# Tuning an antibody against a bacterial carrier domain

The target is a bacterial carrier domain-containing protein.

Target sequence: MTQEEINQRLSQLFKTVFKQPDLEIAPEMTASDVEGWDSITHLDLITAVEGEFNIEINGFDVMGLQNVGDLEKLVARKLEE

Starting antibody Fv, numbered sequentially along each chain: VH: QVQLVQSGAEVKKPGSSVKVSCKASGGIFRRYVISWVRQAPGQGLEWMGWILLFFRETNYAQKFQGRVIITADESSNTAYMELNSLKSEDTAVYYCAKSTLEFYRETLTLDPTALDIWGQGTMVTVSS VL: DIVLTQTPLSLPVSLGDQASISCRSSQSLVGINGNNWLHWYLQKPGQSPKLLIYKASNRDSGVPDRFSGSGSGTDFTLKISRVEAEDLGVYFCSQTLQHSPITFGAGTKLELK

Folding the sequences together gives this model.
């Protein structure tokens, strides 16, 4: 799966999870940039990402994330495993 | 209010195993991080490992790697710690303790918090 | 593993005294979010540990304001402004820095002279 395909799918998940069809993602974005992104919806997002890409995300993976760019890299890494 | 209630005291022979239970009430169990911490008589606290219930993921202190198994049953809100190949130096009070995952919006970090609720402890005595 | 060194290991006091307990970490406890992941617990005789102070300086619910925590990075202090009988016991510092095993200091026994 190409980096562009990962970005497009992830962008659609963000719009769905946060119910914001106009939301645009960027590598430096954090939860402060997205209304309604809290601890509950963060875990909902992680679950949605696991389902969309058919991957397993563990606690150490999530604890290491700092921004959306890190989440994209995590997805790419998990798909190559 | 959240409570952790542990199973009763056990007396075991060297070479055997023990399985201690820790039942949670209150709160949302799957959001908990359950740690197991032991205390030998007259000694300090020693972290054995934890389970991150949301991820069903365990992490063990190096000293206990290969001897400890931490599990959970979400249907009964119960965590378990099993310690194998028991020795006399494993005689201790075993505590379960909970934390949660705290989310920081500015850095997207999700960190375990302090151990804010502790079980009453389970005395495990290993003797011949 | 992160080593926490508590001093003193024994602290004899009279009731009404001010008490001060030090905890030093082998590495910085400042997490990526700027918090100091150092916590203080009290274990009274025959009881489980109870959380007193989280993230260096925040009192847990129900903890009297005579308890205060301070410090940053590697050096932390717990102070009791006026020791009461219910404050006697063993005080532990502990760290929950991300990606590290949880560790505890050896404890400081607060006891009557």
């Amino acid at each position: 799966m190409t980096q562009e395909e990962i970005n497009q799918r992830l962008s659609q998940l963000f719009k769905t999870v946060f119910k914001q069809p106009d939301l645009e993602i960027a590598p430096e974005m954090t939860a402060s940039d997205v209304e309604g992104w809290d601890s509950i919806t963060h875990l909902d997002l992680i679950t949605a990402v696991e389902g969309e890409f058919n991957i397993e995300i563990n606690g150490f993976d999530v604890m290491g994330l700092q921004n959306v760019g890190d989440l994209e890299k995590l997805v790419a890494r998990k798909l190559e495993e | 209010q959240v409570q952790l209630v542990q199973s009763g005291a056990e007396v075991k022979k060297p070479g055997s195993s023990v399985k201690v239970s820790c039942k949670a009430s209150g709160g949302i169990f799957r959001r908990y991080v359950i740690s197991w911490v032991r205390q030998a008589p007259g000694q300090g606290l020693e972290w054995m490992g934890w389970i991150l219930l949301f991820f069903r993921e365990t992490n063990y202190a190096q000293k206990f790697q290969g001897r400890v198994i931490i599990t959970a049953d979400e249907s009964s809100n119960t965590a378990y710690m099993e310690l194998n190949s028991l020795k006399s130096e494993d005689t201790a009070v075993y505590y379960c303790a909970k934390s949660t995952l705290e989310f920081y919006r500015e850095t997207l970090t999700l960190d375990p918090t302090a151990l804010d609720i502790w079980g009453q402890g389970t005395m495990v005595t290993v003797s011949s | 593993d992160i080593v926490l060194t508590q001093t003193p290991l024994s602290l004899p006091v009279s009731l009404g005294d001010q008490a001060s307990i030090s905890c030093r970490s082998s590495q910085s406890l400042v997490g990526i979010n700027g918090n100091n992941w150092l916590h203080w617990y009290l274990q009274k005789p025959g009881q489980s540990p109870k959380l007193l102070i989280y993230k260096a300086s925040n009192r847990d619910s129900g903890v009297p304001d005579r308890f205060s925590g301070s410090g940053s990075g590697t050096d932390f202090t717990l102070k009791i402004s006026r020791v009461e009988a219910e404050d006697l016991g063993v005080y532990f510092c502990s760290q929950t820095l991300q990606h590290s095993p949880i560790t505890f200091g050896a404890g400081t026994k607060l006891e009557l002279k």

All structures and binding effects described here are computed, not measured in a laboratory.

## The CDR-L3 and CDR-H2 contacts

The first design, light-chain His99Ile, replaces a histidine that rests against target Phe60. It is predicted to be a weaker binder than the parent sequence, the best design so far. Isoleucine touches target Phe60 and Met63, but light-chain Gln98 loses its hydrogen bond to the Met63 backbone, and heavy-chain Leu52 and Glu57 lose packing contacts. The added hydrophobic contact may not repay the disturbance around it.

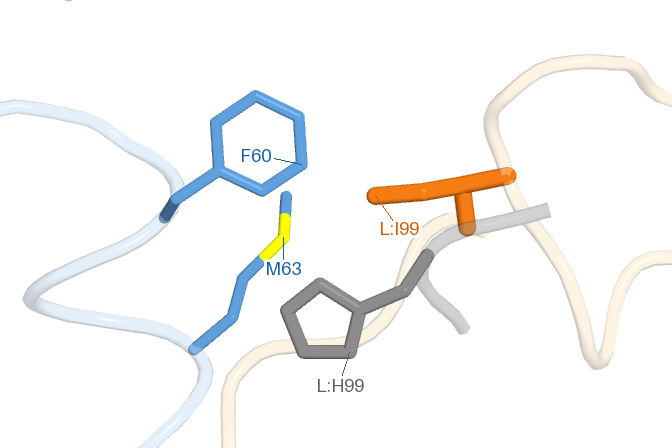
Light-chain His99Ile with the old binder laid onto the new pose, showing the old side chain in gray, the new one in orange, and target Phe60 and Met63 in blue. Dashes in these pictures mark polar contacts in a single prediction; the text counts only contacts that most of the models share.

Heavy-chain Phe54Tyr adds a hydroxyl to a ring that lies against target Leu43. In the prediction, this seems not to matter for binding, so phenylalanine stays. Tyrosine keeps the Leu43 contact and adds a hydrogen bond to target Thr47, which perhaps only offsets the cost of taking both polar groups away from water.

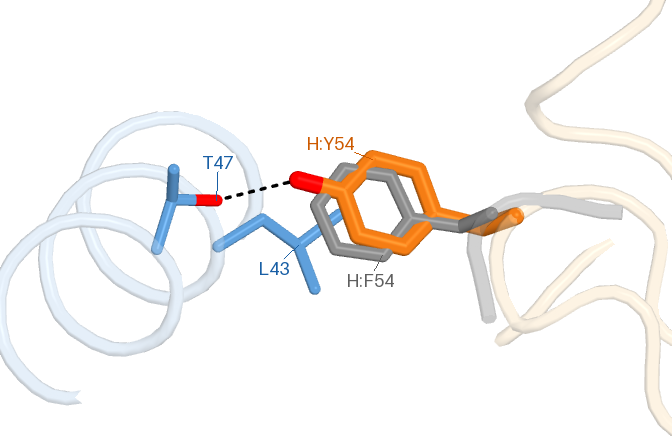
Heavy-chain Phe54Tyr beside target Leu43 and Thr47.

## The tip of CDR-H3

Heavy-chain Arg105Asn shortens a side chain that hydrogen-bonds to the backbone of target Ala31, Val34 and Trp37. Its predicted affinity comes out behind that of the parent sequence. Asparagine preserves the packing and backbone pairing with target Ala31 and Ser32, but the side-chain bonds disappear. Arginine's reach and multiple donors probably let it tie together backbone oxygens that asparagine cannot span.

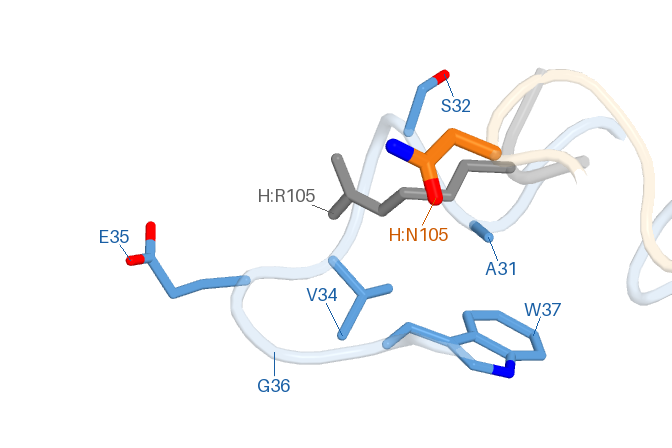
Heavy-chain Arg105Asn with target Ala31, Ser32, Val34 and Trp37.

Heavy-chain Thr107Ile alters a residue that only grazes target Thr30, Leu65 and Gln66. The variant is modelled as an equally effective binder, and threonine is retained. Isoleucine brushes the same residues and target Asn67, so its extra hydrophobic surface apparently finds little to settle against.

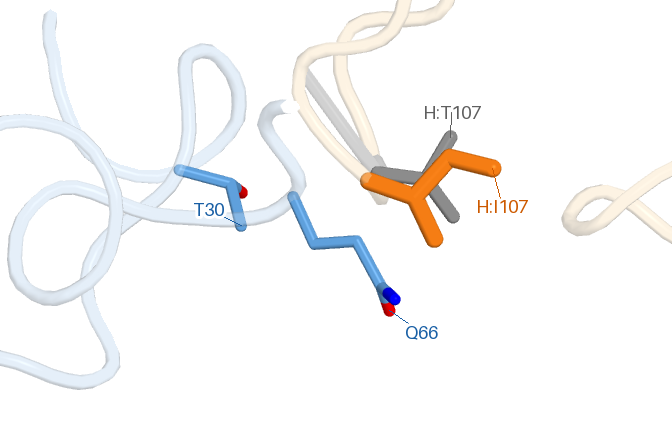
Heavy-chain Thr107Ile near target Thr30 and Gln66.

## CDR-H2 and its neighboring loops

Heavy-chain Phe55Thr removes a ring that covers target Asn58, Gly59 and Val62. The substitution seems to hurt predicted binding. Threonine still meets Asn58 and Gly59 but no longer reaches Val62, suggesting that this patch needs a large nonpolar side chain.

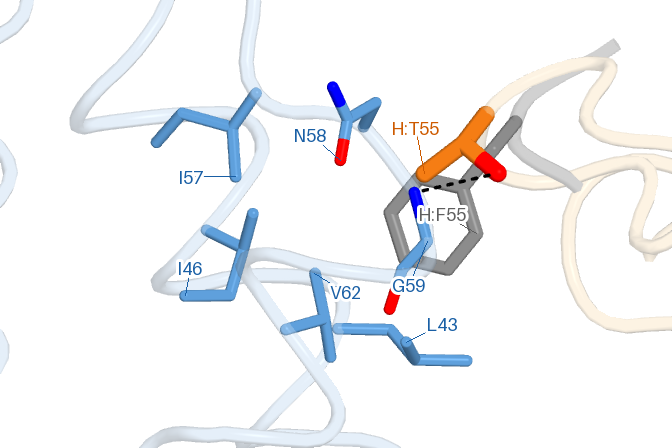
Heavy-chain Phe55Thr facing the target patch that includes Asn58, Gly59 and Val62.

Heavy-chain Leu52Tyr puts an aromatic ring where leucine touches target Met63. Set against the parent sequence, its computed affinity falls behind. Tyrosine finds no stable contact with the target. Although the backbone of heavy-chain Leu108 gains a hydrogen bond to target His42, heavy-chain Leu110 leaves target Val62 and light-chain Gln98 loses its bond to Met63. The ring may be too bulky to fit without unsettling nearby loops.

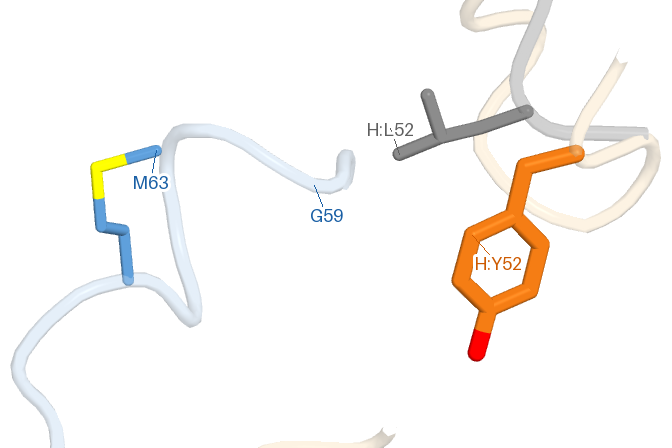
Heavy-chain Leu52Tyr with target Gly59 and Met63.

Heavy-chain Phe55Arg + light-chain His99Trp changes both the ring over target Asn58, Gly59 and Val62 and the histidine against target Phe60. This design is expected to bind more weakly than the parent sequence. Arginine forms a salt bridge with target Glu50 and a hydrogen bond to the backbone of target Ile57. Tryptophan hardly meets Phe60, which heavy-chain Trp50 now contacts, and light-chain Gln98 lets go of target Met63. The new polar bonds apparently cannot cover the losses, though neither substitution can be blamed alone.

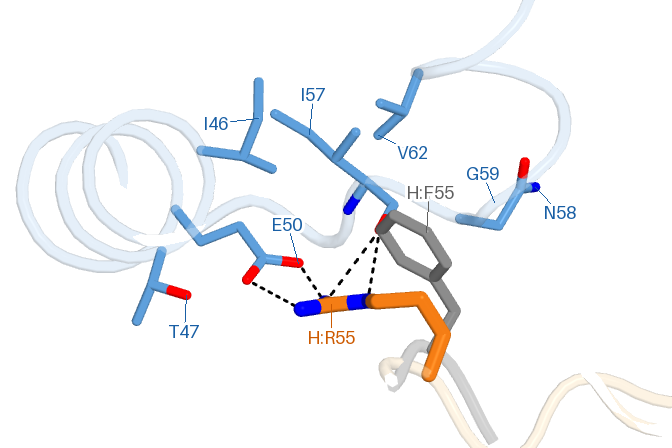
Heavy-chain Phe55Arg with target residues including Glu50, Ile57 and Val62.

Heavy-chain Phe55Gln + Phe103Tyr changes the same CDR-H2 ring along with one nestled among target Ala31, Trp37, Asp38, Ser39 and His42. The pair seems to hurt predicted binding severely. The complex cannot be placed with confidence, so contacts offer no explanation. Both substitutions add polarity at packing positions, but their separate effects are unknown.

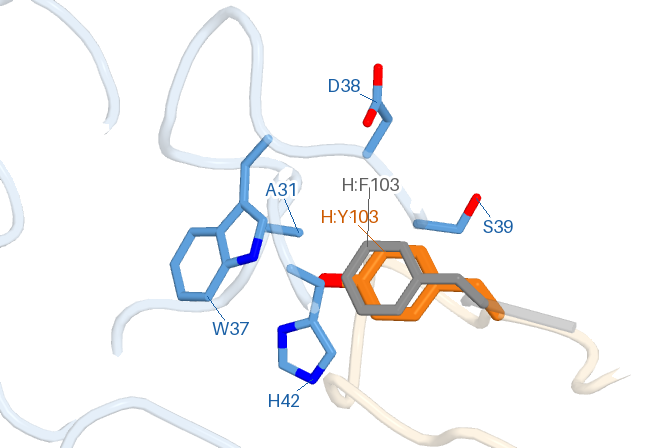
Heavy-chain Phe103Tyr with target Ala31, Trp37, Asp38, Ser39 and His42.

## Around target Trp37 and His42

Heavy-chain Leu52Tyr + Leu108Phe enlarges two leucines, the first touching target Met63 and the second target Ala31, Trp37, His42, Gln66 and Asn67. The modelled affinity trails that of the parent sequence, which is still the starting antibody. Tyrosine again has no lasting partner, while phenylalanine occupies much of the old site in a shifted pose. Heavy-chain Arg30 and Arg31 gain salt bridges to target Glu50 and Asp44, but heavy-chain Arg105 loses backbone hydrogen bonds. Since Leu52Tyr is unfavorable by itself, phenylalanine's role is unclear.

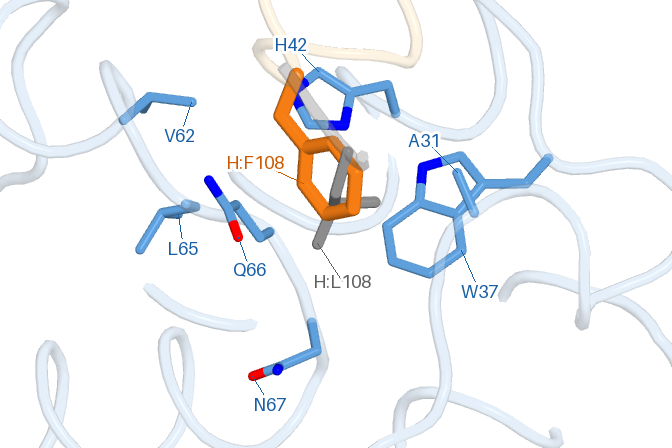
Heavy-chain Leu108Phe among target residues including Trp37, His42, Leu65 and Gln66.

Heavy-chain Arg31Thr + Phe103Leu trims an arginine lying against target Ile40 and the ring beside target Trp37 and His42. The result is a stronger predicted binder and becomes the parent sequence. Threonine only skims Ile40, while leucine keeps all the ring's packing partners and adds a hydrogen bond from its backbone to target Ser39. Heavy-chain Thr107 and Leu108 also gain backbone pairing with target Ala31 and Leu65, respectively. A smaller residue at 103 may let CDR-H3 settle closer, although this design does not separate the two substitutions.

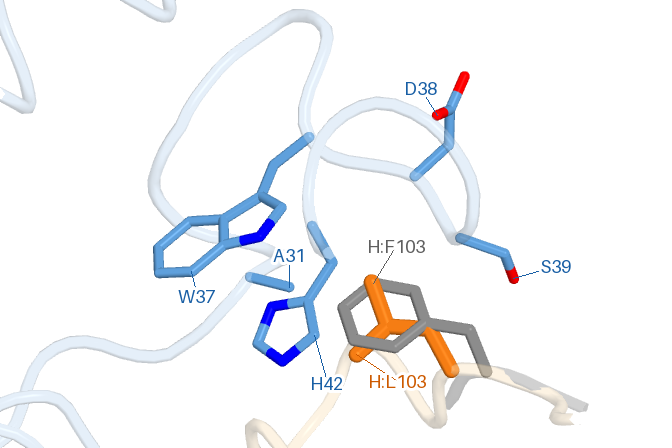
Heavy-chain Phe103Leu against target Ala31, Trp37, Asp38, Ser39 and His42.

Next comes heavy-chain Leu101Asn + light-chain His99Leu. In the new parent sequence, Leu101 lightly touches target Ser39 and Met63, while His99 contacts target Phe60 and Met63 and hydrogen-bonds to the Phe60 backbone. The combination seems to do great harm to modelled binding. The asparagine's backbone bonds to Ser39, but the new leucine keeps only a faint touch on Met63, and heavy-chain Leu108 loses its pairing with target Leu65. Losing histidine plausibly contributes, since every design that replaces it fares worse.

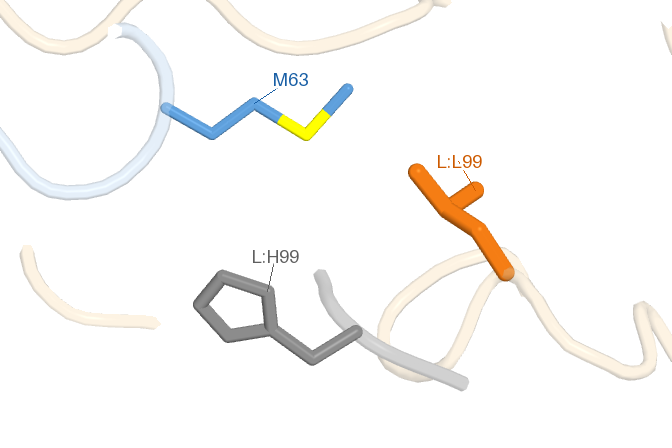
Light-chain His99Leu near target Met63, with the old binder laid onto the new pose.

Heavy-chain Leu108Arg introduces a charge where leucine sits among target Thr30, Ala31, Trp37 and Leu65 through Val68, pairing its backbone with Leu65 and Gln66. Its predicted affinity comes out far behind that of the parent sequence. No reliable pose emerges to show why, but a long, charged side chain is likely hard to bury in this partly hydrophobic pocket.

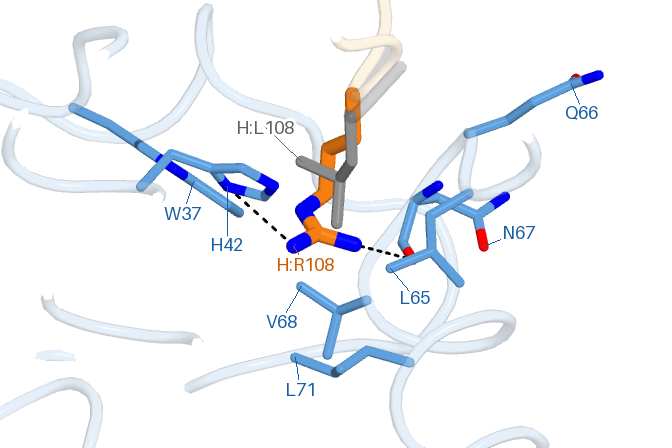
Heavy-chain Leu108Arg with target residues including Trp37, Leu65, Val68 and Leu71.

Heavy-chain Leu108Ile offers the same pocket a side chain of equal size that branches closer to the backbone. This seems to help predicted binding, and it joins the parent sequence. Isoleucine picks up target His42 and keeps the backbone pairing with target Gln66, while giving up the Val68 contact and the Leu65 pairing. The benefit probably reflects a better match of shape, as the contacts alone show no obvious gain.

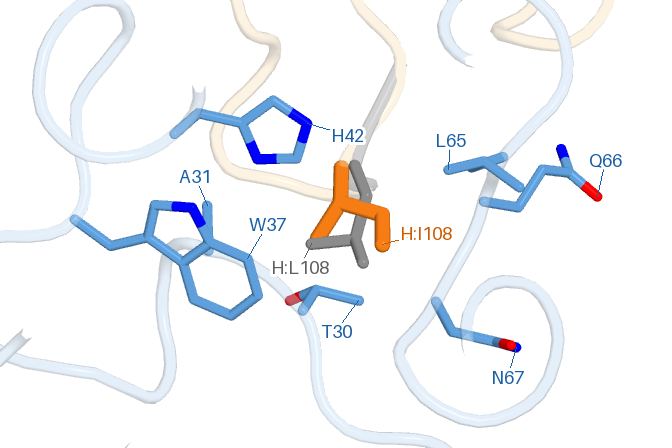
Heavy-chain Leu108Ile among target residues including Ala31, Trp37, His42 and Gln66.

## Along target Val62 and Met63

Heavy-chain Leu110Asn puts an amide in place of a leucine that touches target His42 and Val62 and pairs with the Val62 backbone. Its computed affinity falls far short of the parent sequence's. Asparagine keeps the Val62 contacts and hydrogen-bonds to His42. However, heavy-chain Phe55 loses target Leu43, heavy-chain Ile108 loses His42, and light-chain Gln98 loses its bond to target Met63. Leucine may support a shared hydrophobic cluster in a way that a polar residue of similar size cannot.

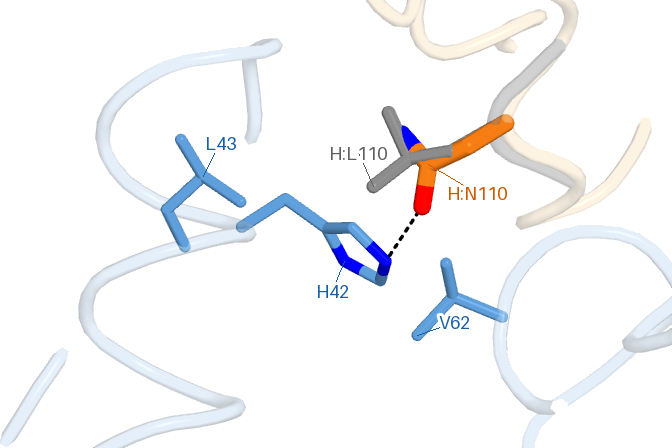
Heavy-chain Leu110Asn beside target His42, Leu43 and Val62.

Heavy-chain Pro112Ile replaces a proline resting on target Met63. The variant is predicted to be a stronger binder and is carried forward. Isoleucine touches the same methionine, but its neighbors rearrange. Heavy-chain Leu110 moves its backbone pairing from target Val62 to Met63 and packs there too. Heavy-chain Thr109 shifts from Met63 to target Gly64 and loses a side-chain bond to target Leu65. Removing proline's backbone constraint may let the loop lie more comfortably along this stretch.

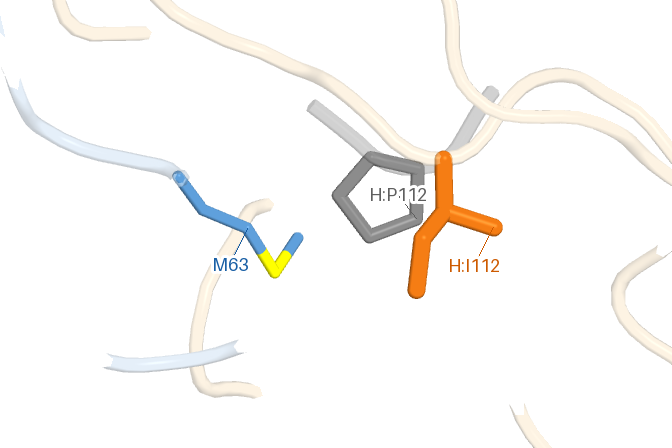
Heavy-chain Pro112Ile next to target Met63.

Heavy-chain Phe55Asn + Leu103Phe removes the ring now covering target Leu43, Asn58, Gly59 and Val62, and restores a ring where leucine sits beside target Trp37 and bonds through its backbone to Ser39. The pair seems to hurt computed binding and is not kept. Asparagine makes only glancing contact with target Ile57 and Gly59. Phenylalanine keeps leucine's packing partners but lacks the Ser39 bond, and heavy-chain Arg105 loses some of its contact with target Ser32. Either substitution could contribute, as both losses echo earlier designs.

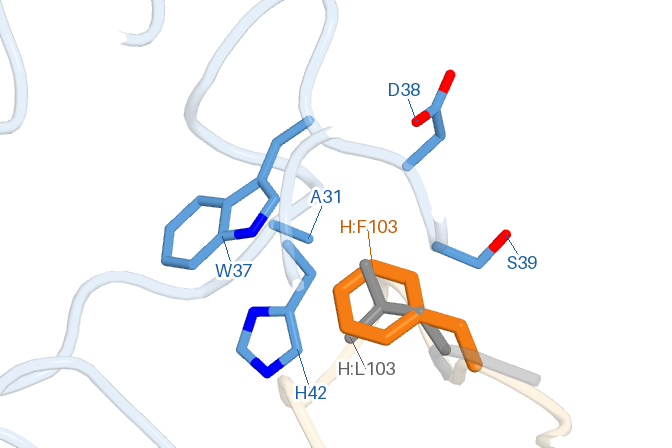
Heavy-chain Leu103Phe with target Ala31, Trp37, Asp38, Ser39 and His42.

## The whole interface

The best design carries heavy-chain Arg31Thr + Phe103Leu + Leu108Ile + Pro112Ile. It is predicted to bind far better than the starting antibody, and its interface is modelled with confidence.

Final sequence: VH: QVQLVQSGAEVKKPGSSVKVSCKASGGIFRTYVISWVRQAPGQGLEWMGWILLFFRETNYAQKFQGRVIITADESSNTAYMELNSLKSEDTAVYYCAKSTLELYRETITLDITALDIWGQGTMVTVSS VL: DIVLTQTPLSLPVSLGDQASISCRSSQSLVGINGNNWLHWYLQKPGQSPKLLIYKASNRDSGVPDRFSGSGSGTDFTLKISRVEAEDLGVYFCSQTLQHSPITFGAGTKLELK

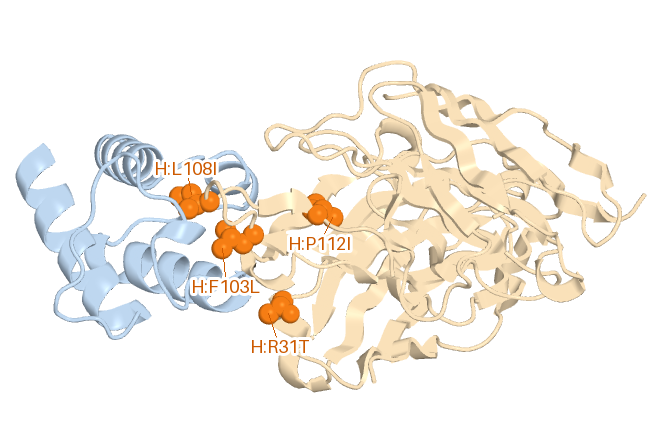
The final complex, with the target in pale blue, the antibody in pale orange and side chains that differ from the start as orange spheres.

For this target, the predictions favor a CDR-H3 that combines backbone hydrogen bonds with medium-sized aliphatic side chains. On the heavy chain, that means isoleucine at 108 and leucine at 110 near target His42, and isoleucine at 112 on target Met63. Leucine at 103 is also favored, at least together with threonine at 31.

Around this core, they favor keeping heavy-chain Arg105 for its reach to the target backbone, heavy-chain Phe55 for its broad nonpolar face, and light-chain His99 against target Phe60. The bond from light-chain Gln98 to target Met63 also looks worth protecting, since several unfavorable designs lose it. Heavy-chain positions 54 and 107 each tolerate the one alternative tried.

The predictions argue against a charge at heavy-chain 108, polar replacements at 55 or 110, and a bulky tyrosine at 52. Across these designs, a new hydrogen bond or salt bridge is a poor trade when it disrupts the packing and backbone bonds around it.